# Reading a nanobody interface on a bacterial ferritin-like protein

The target, a bacterial ferritin-like domain-containing protein: MPANSLNDLFRHGLGDIYDAEQQILAVLDQMETETADETIRNRVRKHRDETEQQIQNLERCFELLSAQAPRVQCAAIRGLRDEKRAFQQENPSEQALEVFNLDAANKTEHYEIASYRGLIDQARALGQDDIRRLLEQNLRQEEEMSRWIEEHQPQVLERMQGGTRPRR

The starting binder, a nanobody: EVQLVESGGGLVQPGGSLRLSCAASGFTFTFYRMAWFRQAPGKEREFVAESGYRRKAVYGASVVGRFTMSRDDSKNTVYLQMNSLRAEDTAVYYCAARDLFGGYDEYDYWGQGTLVTVSS

Residues are numbered sequentially along each chain, not by an antibody scheme. All structures and binding effects here are model predictions, and experiments might show something different.

The site is mostly helical. The target's D19, E52, E59 and E63 offer negative charge to the binder's CDR1 and CDR2 loops. CDR3 reaches across the target's Q22, Q23 and V27 to R78, R81 and a loop carrying R71. Each mutant is compared with the baseline, the best design up to that point.

## R54Q

The binder's R54, in CDR2, packs against the target's L25 and E52 and forms a salt bridge with E52, though it lies near the positive R48. Glutamine is predicted to weaken binding. It only grazes E52, and the binder's K56 and L100 each lose a contact. Giving up the salt bridge probably costs more than easing the repulsion saves.

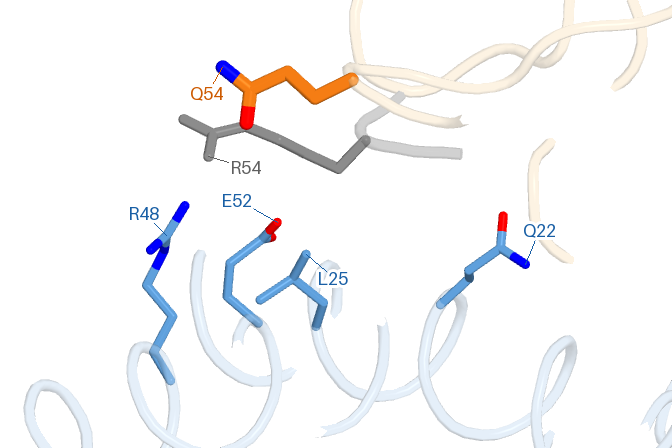
R54Q near Q22, L25, R48 and E52, with the old side chain gray, the new one orange and target residues blue. Dashes in these pictures mark polar contacts in a single prediction; some don't hold up in repeat predictions, and the text doesn't count them.

## G102F/Y104R

In CDR3, G102 brushes the target's Q73 and R78, while Y104 packs against R71 and hydrogen-bonds to it through the backbone. This mutant comes out far behind in the prediction, with no reliable pose. A ring replacing glycine may crowd the loop, and arginine may repel the target's R71, but their effects cannot be separated here.

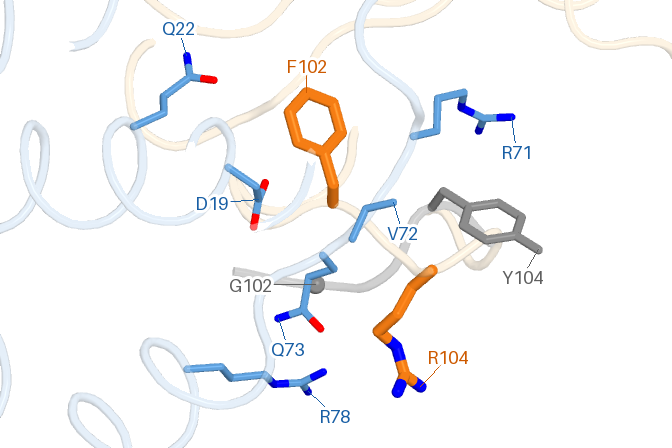
G102F/Y104R overlaid on the baseline pose, near the target's R71, V72, Q73 and R78.

## R54K

Lysine now replaces the arginine lying against the target's L25 and E52. Predicted binding is improved, and R54K becomes the baseline. K54 keeps the same contacts, while the binder's R33 gains a hydrogen bond to the target's Q22 and its E50 pairs with R71. Given the glutamine result, positive charge seems useful here, and lysine's smaller tip may fit more easily.

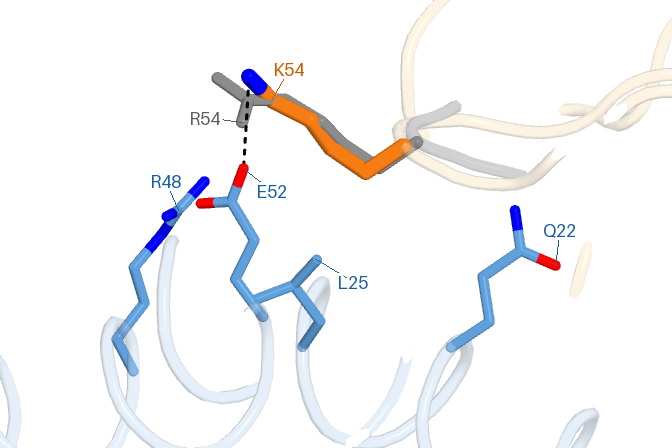
R54K with the target's Q22, L25, R48 and E52.

## L100F/F101R

Both positions are in CDR3. L100 rests on the target's Q22 and Q23, while F101 covers Q23, V27 and R81 and makes backbone hydrogen bonds to Q73 and R78. The pair is predicted to diminish binding sharply, and no dependable pose emerges. Extra bulk at 100 or a positive charge facing the target's arginines could be responsible.

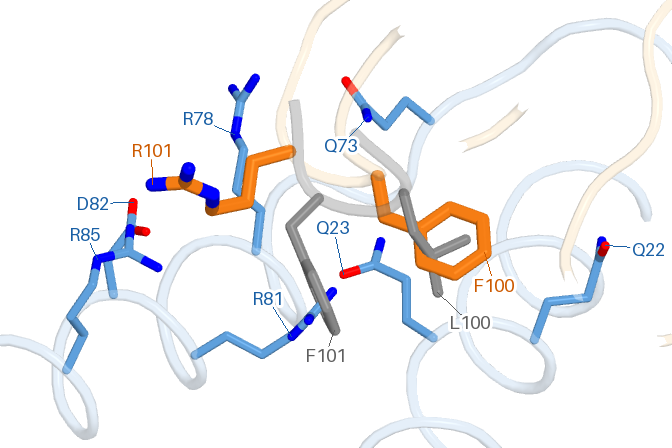
L100F/F101R near the target's Q22, Q23, R78 and R81.

## K54T/L100F

Threonine replaces the lysine paired with the target's E52, and phenylalanine replaces the leucine on Q22 and Q23. Predicted binding is greatly reduced, again without a trustworthy pose. L100F is a suspect, being common to this mutant and the previous one, but threonine also cannot form the salt bridge.

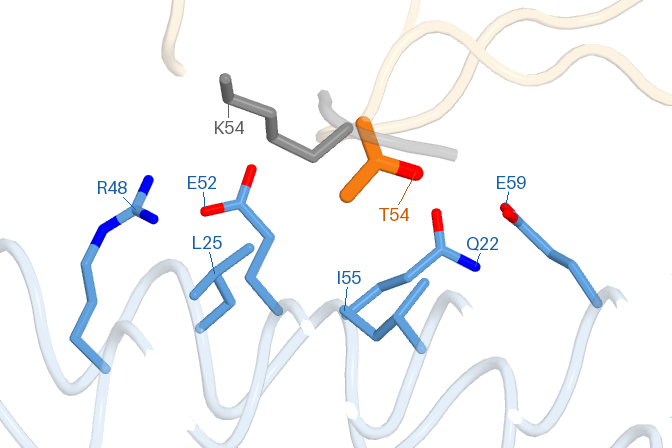
K54T with the target's L25, R48 and E52.

## R55L

R55, in CDR2, packs against the target's Y18 and Q22, hydrogen-bonds to Q22 and forms a salt bridge with D19. With leucine, predicted binding is essentially unchanged, so the baseline stays. L55 keeps the packing and adds the target's I55, although the binder's Y53 and D99 lose polar contacts. Hydrophobic contact may make up for the missing charge.

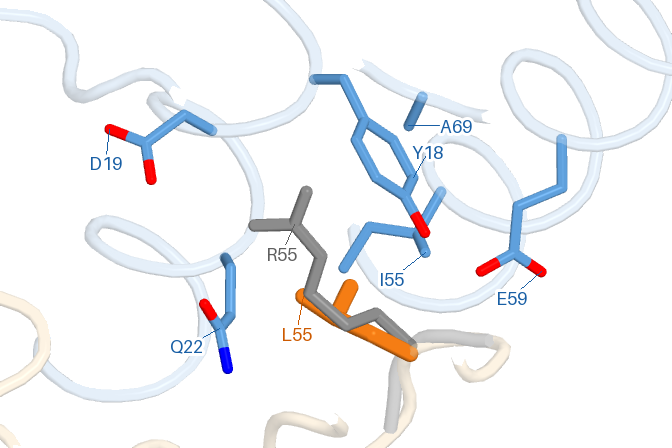
R55L among the target's Y18, D19, Q22 and I55.

## F31L

The binder's F31, in CDR1, sits on the target's A26. Leucine comes out about level in the prediction and is not kept. It hardly reaches A26, and several contacts elsewhere are traded, with the binder's R55 gaining the target's I55 and E59. The ring's small contact appears dispensable.

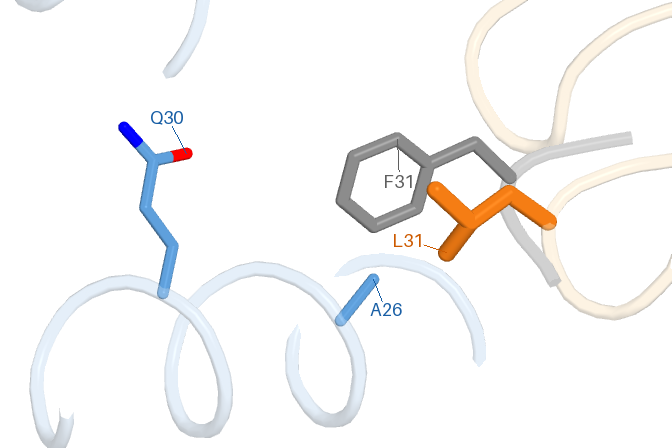
F31L beside the target's A26 and Q30.

## L100V

Valine shortens the CDR3 leucine that touches the target's Q22 and Q23. The substitution is predicted to strengthen binding and joins R54K in the baseline. V100 packs only on Q22, but the binder's F101 now reaches the target's A26, and R55 reaches I55. Three polar contacts disappear elsewhere, so the smaller side chain may help by letting its neighbors settle closer.

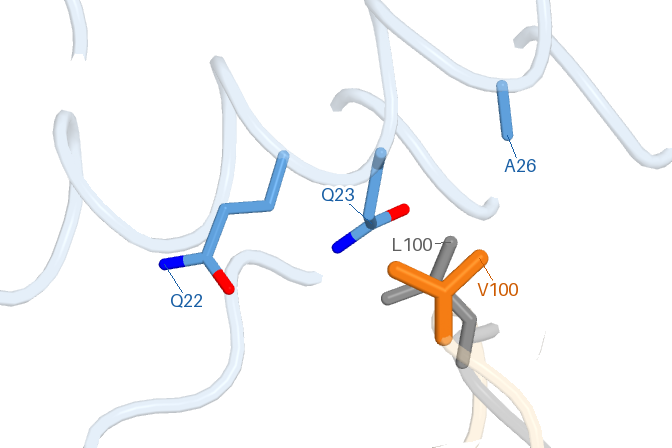
L100V with the target's Q22, Q23 and A26.

## F101V

The binder's F101 now spans the target's Q23, A26, V27, R78 and R81. Valine here comes out far behind in the prediction, and the complex cannot be placed with confidence. A short, branched side chain probably cannot cover the surface that the flat ring does.

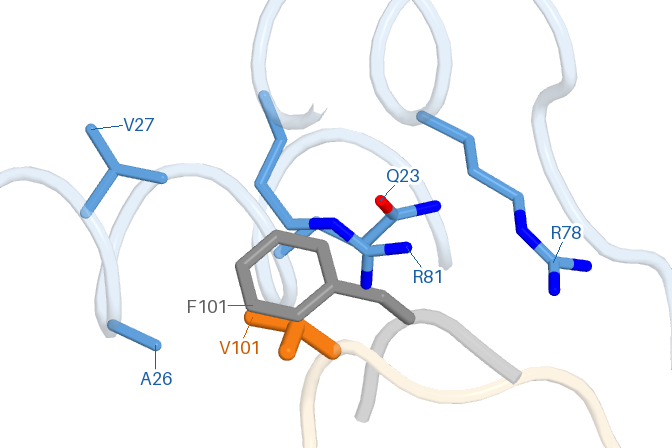
F101V facing the target's Q23, A26, V27, R78 and R81.

## G103E

G103, in CDR3, makes only glancing contact with the target's Q73 and R78. Glutamate leaves predicted binding about the same and is not carried forward. E103 forms a salt bridge with R78, but the binder's E106 loses its own bridge to that arginine. One partner seems simply to replace another.

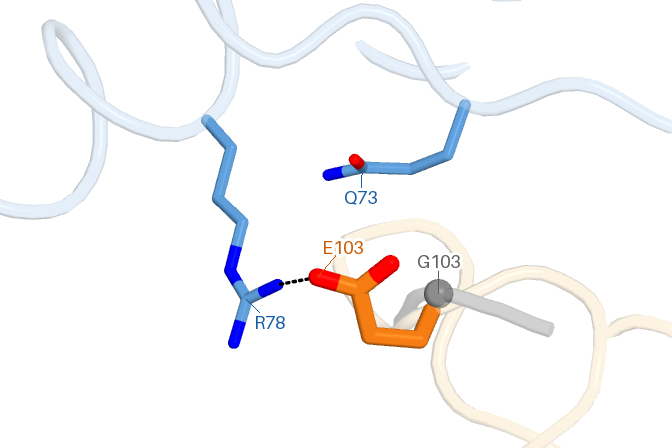
G103E near the target's Q73 and R78.

## F101L/Y104W

Leucine replaces the ring spanning the target's Q23, V27 and R81, and tryptophan replaces the tyrosine on R71 and V72. Together they are predicted to weaken binding severely, leaving no credible pose. Losing the ring at 101 would fit the valine result, though tryptophan's bulk may also contribute.

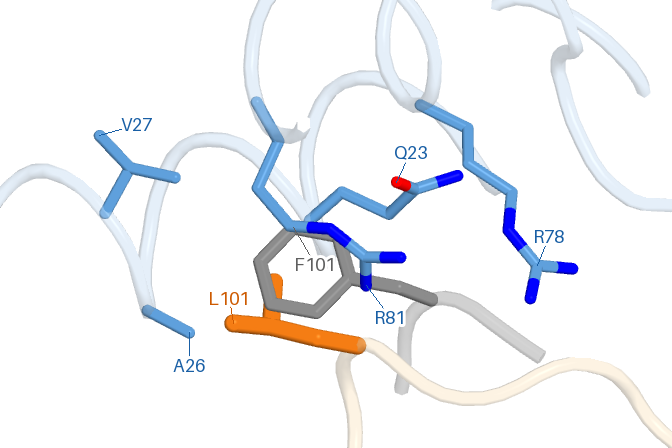
F101L with the target's Q23, A26, V27, R78 and R81.

## R33K/Y104R

R33, in CDR1, forms a salt bridge with the target's D19, and Y104 packs on R71 and V72. Predicted binding is reduced. K33 preserves the bridge, and R104 packs and hydrogen-bonds with the target's R71, but both R104 and the binder's R98 now put positive charge near it. Repulsion is plausible, although R33K may share the cost.

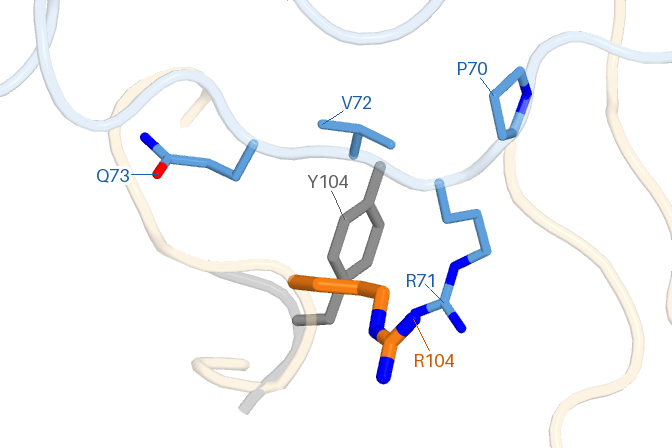
Y104R beside the target's P70, R71, V72 and Q73.

## Y59S

The binder's Y59, in CDR2, makes a backbone hydrogen bond with the target's Q68. Serine makes no appreciable difference to predicted binding, and the baseline holds. The bond survives, which suggests that it does not need the ring.

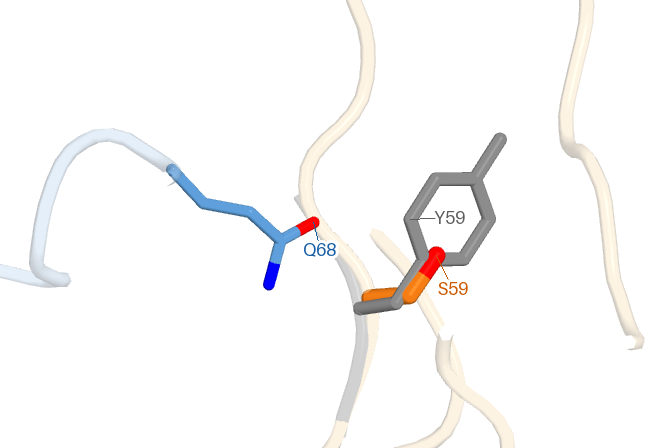
Y59S next to the target's Q68.

## Y59T

Threonine replaces the same tyrosine beside the target's Q68. This mutant roughly ties the baseline in the prediction and is set aside. T59 keeps the backbone bond and adds another hydrogen bond to Q68, perhaps worth little because water can satisfy the same groups.

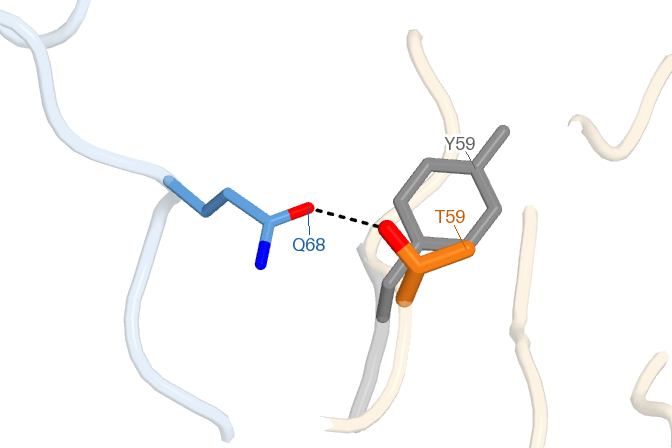
Y59T with the target's Q68.

## F101H

Histidine puts a smaller, polar ring where F101 covers the target's Q23, A26, V27, R78 and R81. It is predicted to diminish binding. H101 still packs on Q23 and R81 and adds a hydrogen bond to Q23, but loses the packing on A26, V27 and R78. A flat ring seems to preserve the pose, while phenylalanine better suits the nonpolar part of the patch.

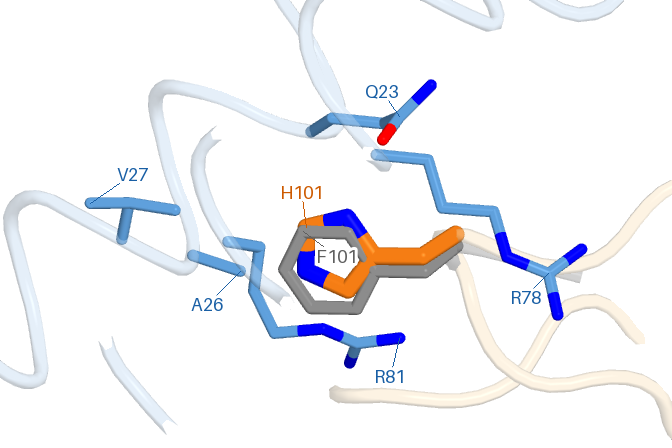
F101H against the target's Q23, A26, V27, R78 and R81.

## R33H/Y104D

These substitutions replace the arginine paired with the target's D19 and the tyrosine lying on R71 and V72. The mutant comes out behind in the prediction. H33 packs on Q22 with no bridge to D19, and D104 touches V72 without pairing with R71, despite its negative charge. Either loss could account for the result.

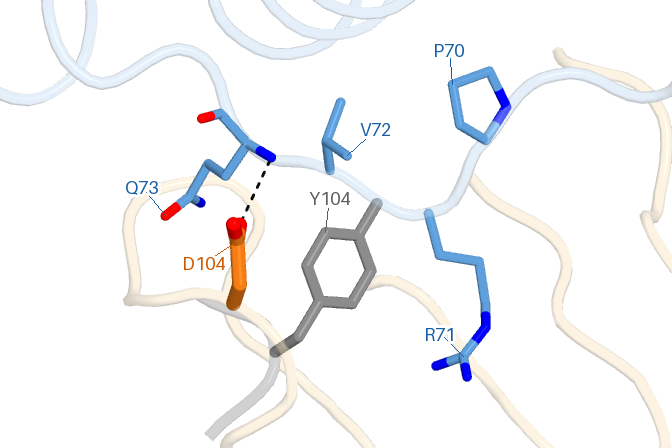
Y104D near the target's P70, R71, V72 and Q73.

## T30R/Y104P

T30, in CDR1, has no consistent contact with the target, while Y104 lies on its R71 and V72. The pair is predicted to boost binding, and both substitutions enter the baseline. R30 forms a new salt bridge with the target's D29. P104 keeps the packing and makes a backbone hydrogen bond to R71, which also pairs with the binder's E50 again. The added bridge, a stiffer CDR3 or both may be responsible.

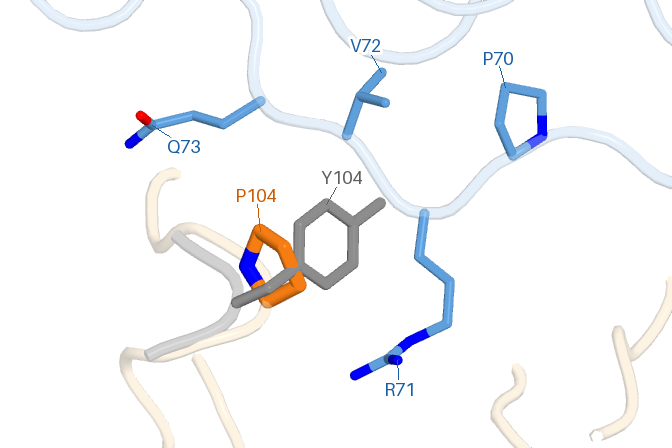
Y104P with the target's P70, R71, V72 and Q73.

## F101I

Isoleucine replaces the phenylalanine on the target's Q23, A26, V27 and R81. Predicted binding is sharply reduced. I101 retains only the packing on R81 and the backbone bond to Q73. Being hydrophobic is apparently not enough without the ring's shape and reach.

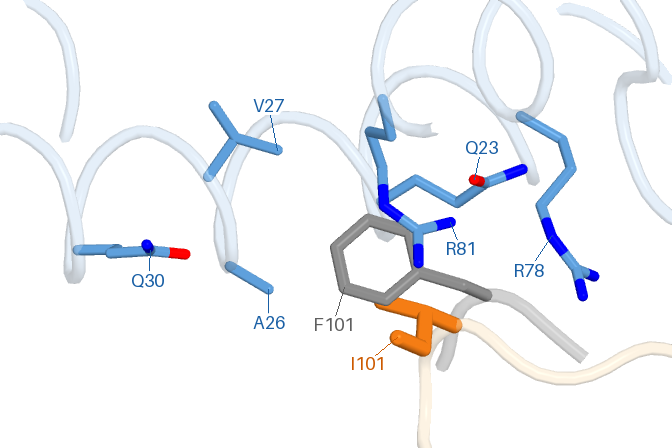
F101I facing the target's Q23, A26, V27, R78 and R81.

## What this target wants from a binder

The best design carries T30R/R54K/L100V/Y104P. It comes out far ahead of the start in the prediction, with a confidently modelled interface.

Its sequence: EVQLVESGGGLVQPGGSLRLSCAASGFTFRFYRMAWFRQAPGKEREFVAESGYKRKAVYGASVVGRFTMSRDDSKNTVYLQMNSLRAEDTAVYYCAARDVFGGPDEYDYWGQGTLVTVSS

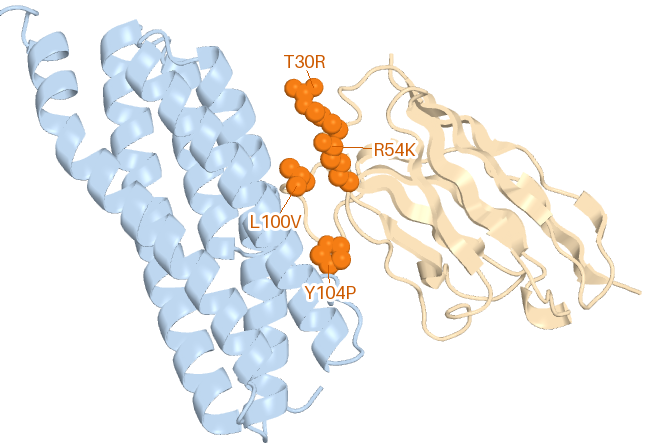
The final complex, with the target pale blue, the binder pale orange and side chains that differ from the start as orange spheres.

Above all, the predictions favor phenylalanine at binder position 101, across the target's Q23, A26, V27 and R81. Histidine falls short, and valine and isoleucine fall much further. Next door at 100, they prefer a compact valine.

They also favor positive side chains facing the target's acids: R33 at D19, K56 at E63 and R30 at D29, the last tested only alongside P104. Lysine does best of the residues tried at 54, although in the final model the binder's R55 holds the bridge to E52.

The target's R71 is met by the binder's F47, V58, P104 and Y107 and the negative E50, while E106 pairs with the target's R78. Binder positions 31, 55, 59 and 103 tolerate the substitutions tried, with no predicted gain.

The predictions argue against losing the ring at 101 or neutralizing 54. More tentatively, since these changes came only in pairs, they disfavor bulk at 100 or 102, replacing R33, and a charged side chain at 104.